# An antibody Fv against a general stress protein FMN-binding domain

The target was a bacterial general stress protein with an FMN-binding split barrel domain. All structures and outcomes here were predicted computationally, and none was verified by experiment.

Target sequence: MKDRQTTFDRIRALVRGIQFAMLTTESPGGLRSRPMTTLSTDEDGDLWFFVSLRSDVAMEVSQNPHVNLAYSEPDEKKFVSITGRAMIVLDADRKKALWNPMARAWFGGPEDPDLGLIKVSVREAEYWDGVTNQMVSLFEPAMAGVH

Starting Fv: VH: QVQLPESGPRLVKPSETLSLTCSVSGESISNSLLEWTWIRQHPGKGLEWIGNIFGNGKTNYSPSLKTRLTISIDTSKNQFYLRLNSATAADTAVYYCARSEFEIEPDTAFLLNMDVWGQGTTVTVSS VL: DIVMTQSPLSLPVTPGEPASISCRSSQSVLDYDGNIYLDWYLQKPGQSPQLLIYLASKRASGVPDRFSGSGSGTYFTLKISRVEAEDVGVYYCMQNLYTDQTFGQGTKVEIK

The predicted pose of the binder on its target:
Amino acid sequence: MKDRQTTFDRIRALVRGIQFAMLTTESPGGLRSRPMTTLSTDEDGDLWFFVSLRSDVAMEVSQNPHVNLAYSEPDEKKFVSITGRAMIVLDADRKKALWNPMARAWFGGPEDPDLGLIKVSVREAEYWDGVTNQMVSLFEPAMAGVH
Amino acid sequence: QVQLPESGPRLVKPSETLSLTCSVSGESISNSLLEWTWIRQHPGKGLEWIGNIFGNGKTNYSPSLKTRLTISIDTSKNQFYLRLNSATAADTAVYYCARSEFEIEPDTAFLLNMDVWGQGTTVTVSS
Amino acid sequence: DIVMTQSPLSLPVTPGEPASISCRSSQSVLDYDGNIYLDWYLQKPGQSPQLLIYLASKRASGVPDRFSGSGSGTYFTLKISRVEAEDVGVYYCMQNLYTDQTFGQGTKVEIK
């Protein structure tokens, strides 16, 4: 239980400073990916993204919540794979709480009717360990067994 | 060095359209990290944000002006524009254009807001 | 709309002495990362405004270190450790967290 909170802190540290995640969703034609800007994580370890409610990614998440987030910073050998479940969140208070000035290039404000949120609840997290040259799970085996 | 001279008619009649140009030099107006802003200052009063535009054409307007306000961009001339319809005496002010820049840090991005300003141009609305 | 309220509105100063200006926001101007989107601008007589402080406490390029900003939540302060004659003008606080950006009323700083 303490290890779960530490694991989320480690995920936060690993993805910090990586501007974009490639968010992969399921569609009828297969898996599709696009760059998404990660908002700061909350204390529950969920990852949040602004999204246009008219976008393909919003529709695909609504139809199938299974997603992957891939973070890559090759110059620093940082590679992170996050397996999770996504949901669309429309809560006005949450949109206001997560608002930042960078979003105004795309949205008129936290009350913009096109503004939605994607919340990704983390199920698995793996990172590249350059010492062992393999992807390593951040989650304890007992926690991974619970699913 | 970045410069943002404002230009346009100094006298506008009531009910007519107030039109101003901000000419950008020393930098491309289409740079995706930049935000272009109009601000005004009424005689003897403080500063008022009017609205902005990005190189992609996205605009945001002050709620008090949005029904009369159009901000537009011409990347080929490296200029952006203010158009305020149905002018009244209450629109008499010094008008400024300004630049904002997004700063990208390893763990956050933030706006360096209005770090470059034009010299301002006075517009009087009267008959 | 976030209302920004400055105090005092007029501040007579003596060169060489400290000065302090306060700014209060009607709502928090903090994002979820703890960044404080509160700026200070100075408009010297006959000039355009210039950015002085951003993110509540960071000095803009070329701003002397006698200027410092502080605060959190909804209460912010600009301090000048030793006022110089060139520091006269109108100081504005401003929030830029939300798209409808708002200025305080201004504080006129002038030599006694």
């Amino acid at each position: 239980m303490k290890d779960r909170q530490t694991t989320f802190d480690r995920i936060r540290a690993l993805v910090r400073g990586i501007q974009f995640a490639m968010l992969t969703t399921e569609s009828p034609g297969g898996l599709r990916s696009r760059p998404m800007t990660t908002l700061s994580t909350d204390e529950d370890g969920d990852l949040w993204f602004f999204v246009s409610l008219r976008s393909d990614v919003a529709m695909e998440v609504s139809q199938n919540p299974h997603v992957n987030l891939a973070y890559s910073e090759p110059d620093e050998k940082k590679f992170v794979s996050i397996t999770g479940r996504a949901m669309i969140v429309l809560d006005a208070d949450r949109k206001k709480a997560l608002w930042n000035p960078m979003a105004r290039a795309w949205f008129g404000g936290p009350e913009d009717p096109d503004l939605g949120l994607i919340k990704v609840s983390v199920r698995e997290a793996e990172y590249w360990d350059g010492v062992t040259n393999q992807m390593v799970s951040l989650f304890e085996p007992a926690m991974a067994g619970v699913h | 060095q970045v410069q943002l001279p404002e230009s346009g008619p100094r006298l506008v009649k009531p009910s007519e359209t107030l039109s101003l140009t901000c000419s950008v030099s020393g930098e491309s107006i289409s740079n995706s990290l930049l935000e272009w802003t109009w601000i005004r200052q009424h005689p003897g009063k403080g500063l008022e944000w009017i609205g902005n535009i990005f190189g992609n054409g996205k605009t945001n307007y002050s709620p008090s002006l949005k029904t009369r306000l159009t901000i537009s961009i011409d990347t080929s001339k490296n200029q952006f524009y203010l158009r305020l319809n149905s002018a009244t005496a209450a629109d008499t002010a010094v008008y400024y254009c300004a630049r904002s820049e997004f700063e990208i840090e390893p763990d956050t991005a933030f706006l360096l807001n209005m770090d470059v300003w034009g010299q301002g141009t006075t517009v009087t609305v009267s008959s | 709309d976030i209302v920004m309220t400055q105090s005092p509105l007029s501040l007579p100063v003596t060169p060489g002495e400290p000065a302090s200006i306060s700014c209060r926001s009607s709502q928090s101007v903090l994002d979820y990362d703890g960044n404080i989107y509160l700026d200070w601008y100075l408009q010297k007589p006959g000039q355009s405004p210039q950015l002085l402080i951003y993110l509540a406490s960071k000095r803009a390029s070329g701003v002397p270190d006698r200027f410092s900003g502080s605060g959190s939540g909804t209460y912010f302060t600009l301090k000048i450790s030793r006022v110089e004659a060139e520091d006269v003008g109108v100081y504005y606080c401003m929030q830029n967290l939300y798209t409808d950006q708002t200025f305080g009323q201004g504080t006129k700083v002038e030599i006694k």

Numbering is sequential along each chain. Binder residues are marked VH or VL, and all others belong to the target.

The starting design sat mainly on the target's partly helical stretch from K96 to P110. CDR-H2 lay against R104 to F107, and VH E35 formed a salt bridge with R104. CDR-H3 covered P101 and M102 and reached R16 and G17, while the VL loops met L39, S40 and the region around W99. Each round was built on and compared with the reference, meaning the best design up to then.

## CDR-H3 and the surrounding loops

Round 1 combined VH K58P, VH D107Y and VL L97Y. VH K58 had rested on target A105, W106 and F107, VH D107 on R16, and VL L97 on W99 and P101. The prediction was a large loss of binding, and the starting design remained the reference. The complex could not be placed reliably. Proline may have distorted CDR-H2, or the tyrosines may have crowded their sites, but these effects could not be separated.

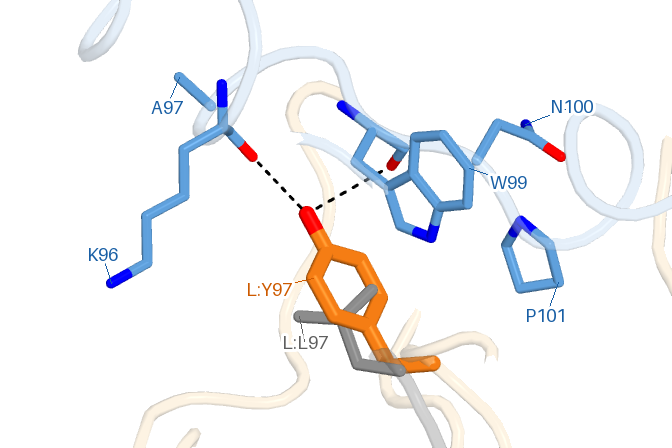
VL L97Y near target W99, N100 and P101, with the old side chain in gray, the new one in orange and target residues in blue. Here and below, any dashes link polar atoms that lie close in one sampled model; the discussion ignores those that don't recur across predictions.

Round 2 introduced VH I104W, VH F110W and VL D33H. VH I104 had only grazed target Q19 and M102, and the other two had no lasting contact. Carrying these replacements, the binder was predicted to bind better, and it became the reference. VH W104 lay against G17, VH W110 met Q19, T37 and M102, and VL H33 hydrogen-bonded to the L39 backbone. The larger rings probably covered unused surface, offsetting a lost backbone hydrogen bond between VH P106 and G17, though no replacement was tested alone.

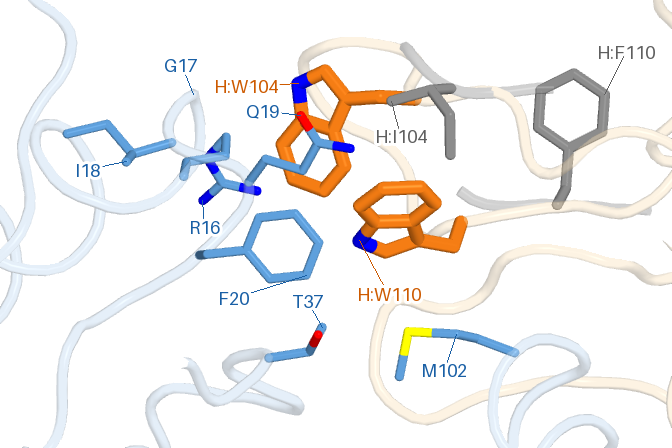
VH F110W and I104W beside target G17, Q19, T37 and M102.

Round 3 made VH L112V, shortening a side chain that now touched target P101. Predicted binding went up, and this design became the reference. Valine kept the contact, while VH F102 and VH W110 also settled against P101, the latter leaving T37. A compact hydrophobic residue may have let the neighboring rings close around the proline.

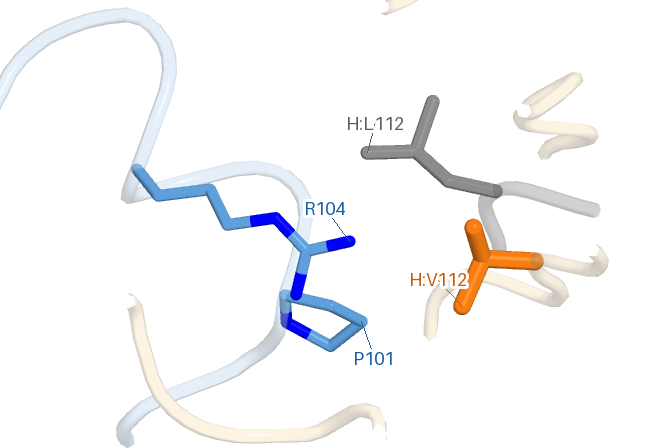
VH L112V with target P101 and R104.

Round 4 paired VL L97M with VL Y98F. The leucine had contacted target W99 and N100, and the tyrosine W99 and P110. Benchmarked against the reference, the variant ranked lower for predicted binding and was set aside. Methionine kept the backbone hydrogen bond and packing at W99 but lost N100, and phenylalanine only brushed W99 and R104. Even these conservative replacements appeared to loosen the fit of CDR-L3.

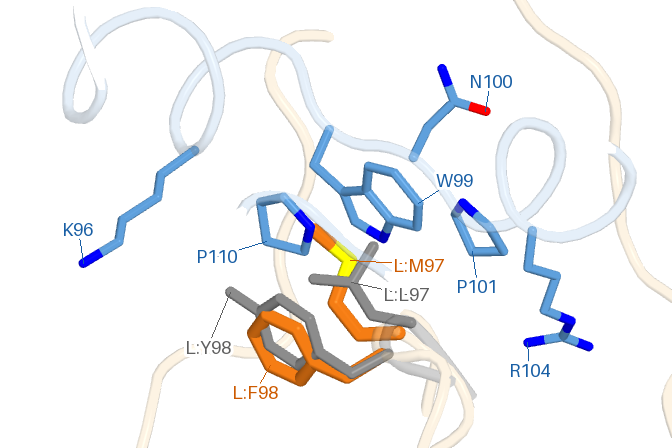
VL L97M and Y98F near target W99, N100, R104 and P110.

Round 5 tried VH E35P, P106Y and D107N. VH E35 and VH D107 had formed salt bridges with target R104 and R16 respectively, and VH P106 had touched G17. The set strongly disfavored binding in the prediction and was dropped. The new proline and tyrosine made no stable contact, and asparagine hardly reached R16. Losing both charge pairs was a plausible cause, although moving prolines could also have reshaped the loops.

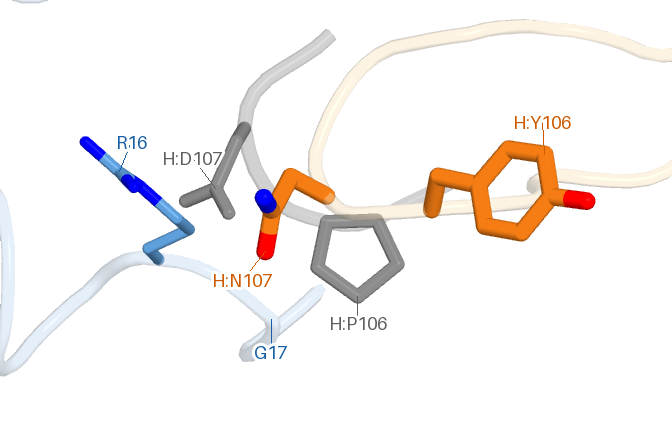
VH D107N and P106Y beside target R16 and G17.

Round 6 made VH F102D, replacing a ring that lay on target P101 and M102. The variant was predicted to underperform the reference, which stayed in place. Aspartate held no contact, and VH W110 lost touch with N100. A short, charged side chain was probably a poor substitute on this nonpolar patch.

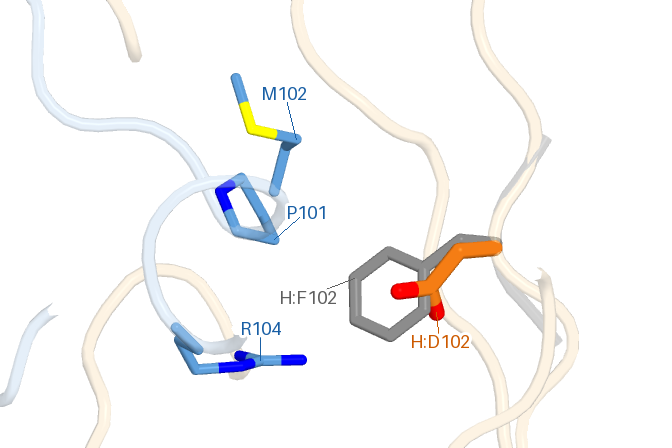
VH F102D with target P101, M102 and R104.

## The VL loops and CDR-H2

Round 7 combined VH F54N and VL N96D. The phenylalanine had leaned on target R104 and A105, and the asparagine's backbone had hydrogen-bonded to R104. The computed call was a loss of binding, so neither was kept. VL D96 preserved the backbone bond, but VH N54 scarcely met A105, and VH N56 lost its hydrogen bond to the A105 backbone. Removing the ring was the likelier cause, though it was not isolated.

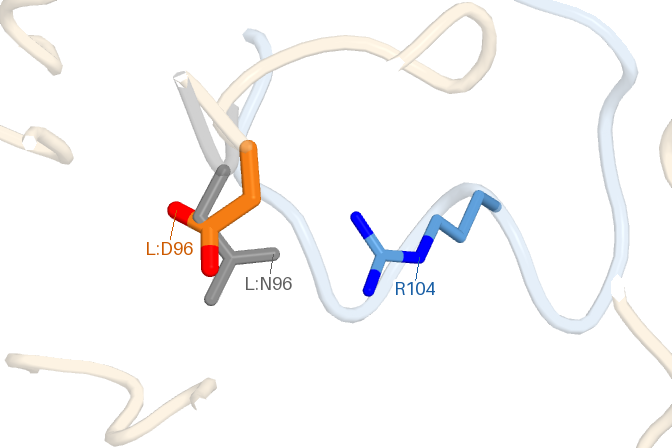
VL N96D next to target R104.

Round 8 made VL Y32R, at a tyrosine resting on target S40 and L98. With arginine there, the binder was expected to bind worse than the reference, and tyrosine stayed. Arginine touched the same residues, so the contacts did not explain the result. A flat ring may suit this surface better than a flexible, charged chain.

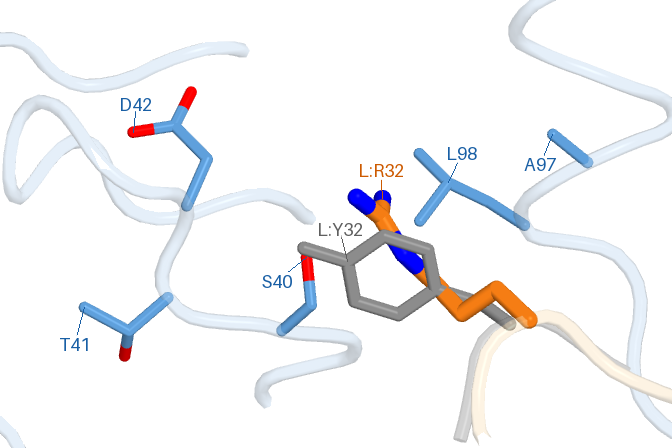
VL Y32R near target S40 and L98.

Round 9 brought together VH F54E, VH N56Q and VL Y37F. The original residues had, respectively, covered target R104 and A105, hydrogen-bonded to the A105 backbone, and touched P101. Predicted binding fell sharply, and the reference was unchanged. No dependable binding arrangement emerged. As in round 7, losing the VH F54 ring was a possible cause, but the other replacements may have contributed.

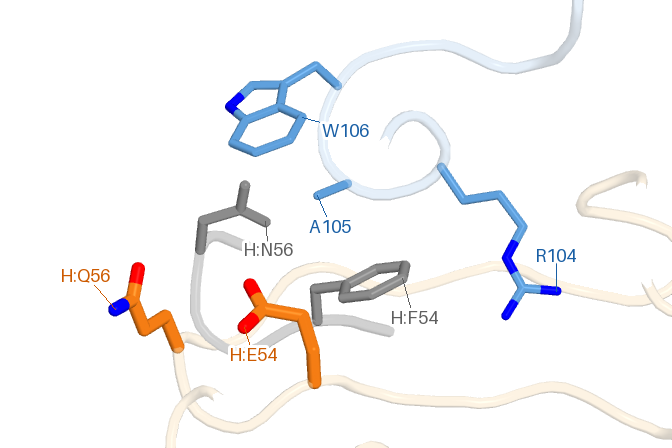
VH F54E and N56Q near target R104, A105 and W106.

Round 10 tested VH F102I, VL Y37D and VL L97I. Both aromatics had contacted target P101, VH F102 also M102, and VL L97 had lain against W99 and N100. The variant ranked far below the reference for predicted binding and was discarded. VH I102 retained only M102, VL I97 kept only its backbone bond to W99, and VH W110 left P101. VL D37 still touched P101, but exchanging aromatic cover for a nearby charge probably suited that proline poorly.

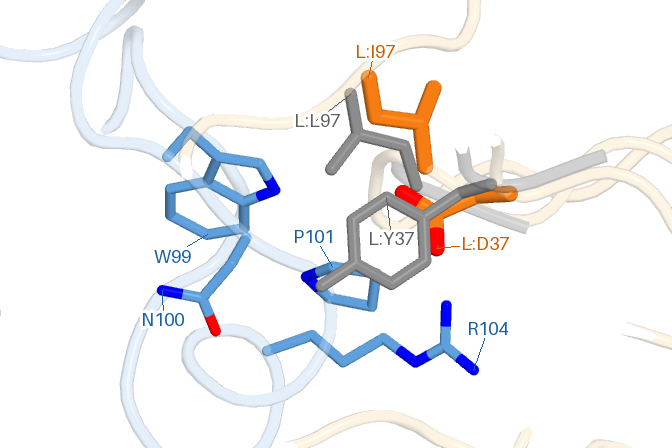
VL L97I and Y37D beside target W99, N100 and P101.

## The VH contacts around target R104

Round 11 combined VH E35L, D107I and V112D. The two acids had paired with target R104 and R16, and the valine had touched P101. Together the replacements heavily disfavored predicted binding, and none was retained. VH L35 made only glancing contact with R104, and VH I107 left R16. VH D112 formed a new salt bridge with R104, which apparently could not make up for the two original bridges and the nonpolar contact with P101.

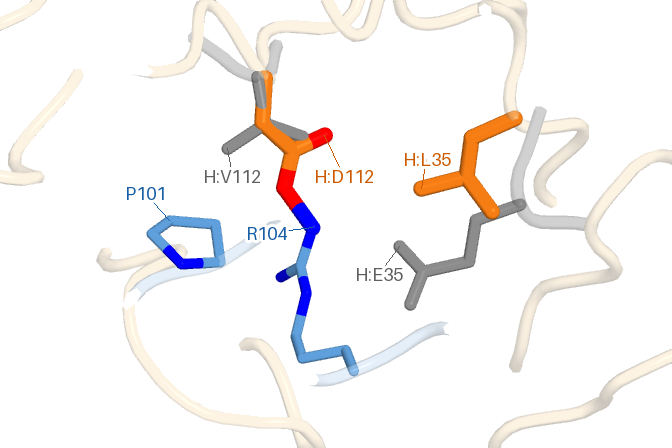
VH V112D and E35L with target P101 and R104.

Round 12 made VH K58E, at the lysine spanning target A105, W106 and F107. Its predicted standing was far below the reference, so lysine stayed. Glutamate reached only A105, and VH W110 lost N100, P101 and M102. Lysine's long, positively tipped chain probably suited the aromatic pair and helped seat the whole VH face.

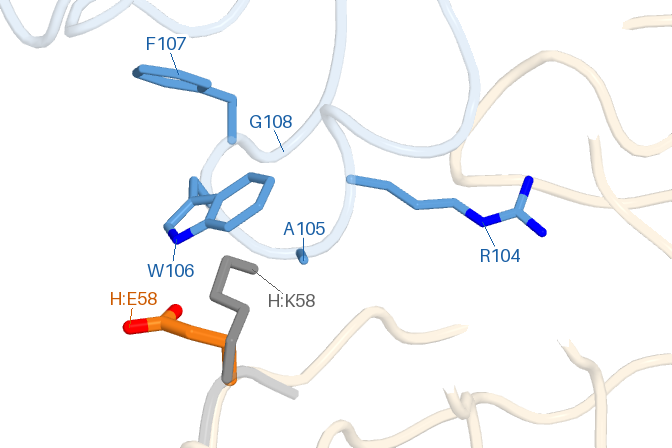
VH K58E near target A105, W106 and F107.

Round 13 paired VH N60H with VH E101K. The asparagine had hydrogen-bonded to the backbone of target R104, while the glutamate had no persistent contact. The predicted call was a gain in binding, and this design became the reference. Histidine kept the bond, lysine stayed off the target, and VL L97 added a backbone hydrogen bond to R104. The contacts explained little, and an indirect effect on loop shape or charge was possible.

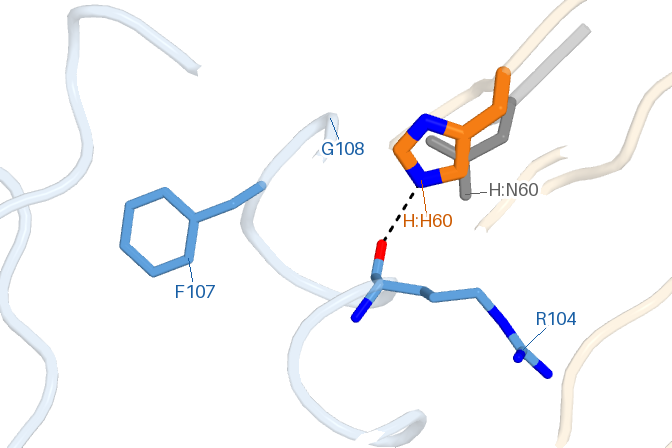
VH N60H with target R104, F107 and G108.

Round 14 tried VH F54L and K58R, whose original side chains together covered target R104 to F107. Carrying both, the binder was predicted to bind far worse, and the reference held. Leucine kept A105 but lost R104. Arginine retained lysine's contacts and added a salt bridge with target D112, yet VL N96 lost a hydrogen bond to R104 and VH W110 left P101. Either the missing ring or the bulkier arginine could have shifted the fit.

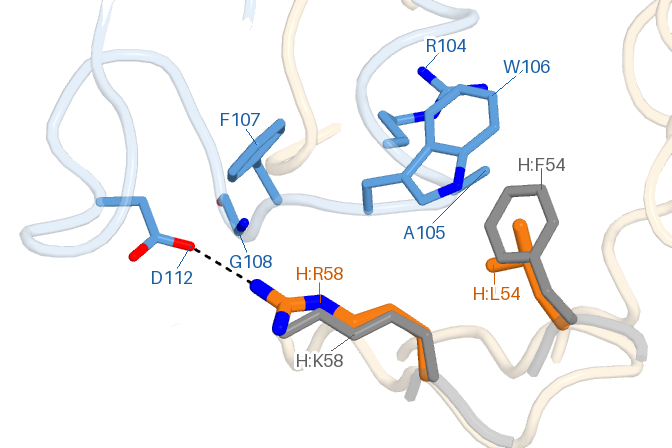
VH K58R and F54L near target R104, A105, W106, F107 and D112.

Round 15 made VH N56T, at the residue hydrogen-bonded to the backbone of target A105. Predicted binding was essentially flat, and the reference was kept. Threonine made no lasting contact, suggesting that this bond contributed little.

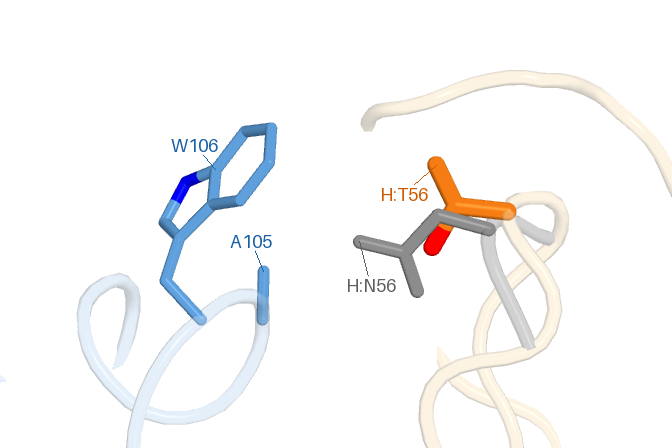
VH N56T beside target A105 and W106.

## The whole interface

The best design came from round 13 and carried VH N60H, E101K, I104W, F110W and L112V, plus VL D33H. It was predicted to bind far better than the starting design, with a confidently modelled interface.

Final Fv: VH: QVQLPESGPRLVKPSETLSLTCSVSGESISNSLLEWTWIRQHPGKGLEWIGNIFGNGKTHYSPSLKTRLTISIDTSKNQFYLRLNSATAADTAVYYCARSKFEWEPDTAWLVNMDVWGQGTTVTVSS VL: DIVMTQSPLSLPVTPGEPASISCRSSQSVLDYHGNIYLDWYLQKPGQSPQLLIYLASKRASGVPDRFSGSGSGTYFTLKISRVEAEDVGVYYCMQNLYTDQTFGQGTKVEIK

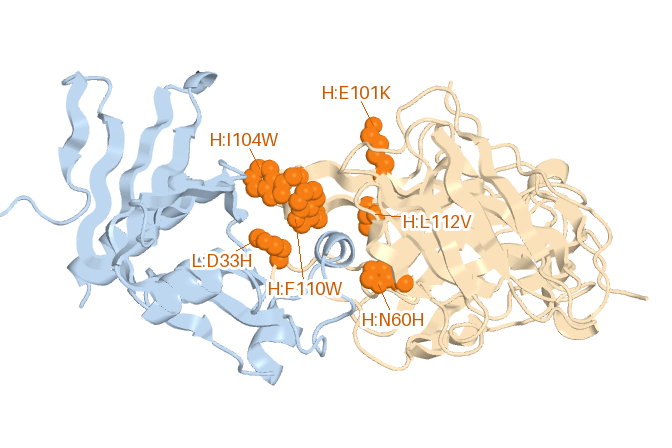
The whole final complex, with the target in pale blue, the binder in pale orange and side chains that differ from the start as orange spheres.

The predictions favored close nonpolar cover over target P101 and M102, supplied by aromatics at VH 102, VH 110 and VL 37 and a compact valine at VH 112. They favored lysine at VH 58 against W106 and F107, and tyrosine at VL 32 against S40 and L98, while VH 56 tolerated threonine.

Evidence from combined replacements was less certain. It pointed to acids at VH 35 and VH 107 for target R104 and R16, phenylalanine at VH 54, tryptophan at VH 104 over G17 to Q19, and leucine and tyrosine at VL 97 and VL 98 around W99. The predictions argued against acids beside P101 or at VH 58, and against giving up established packing for a new salt bridge.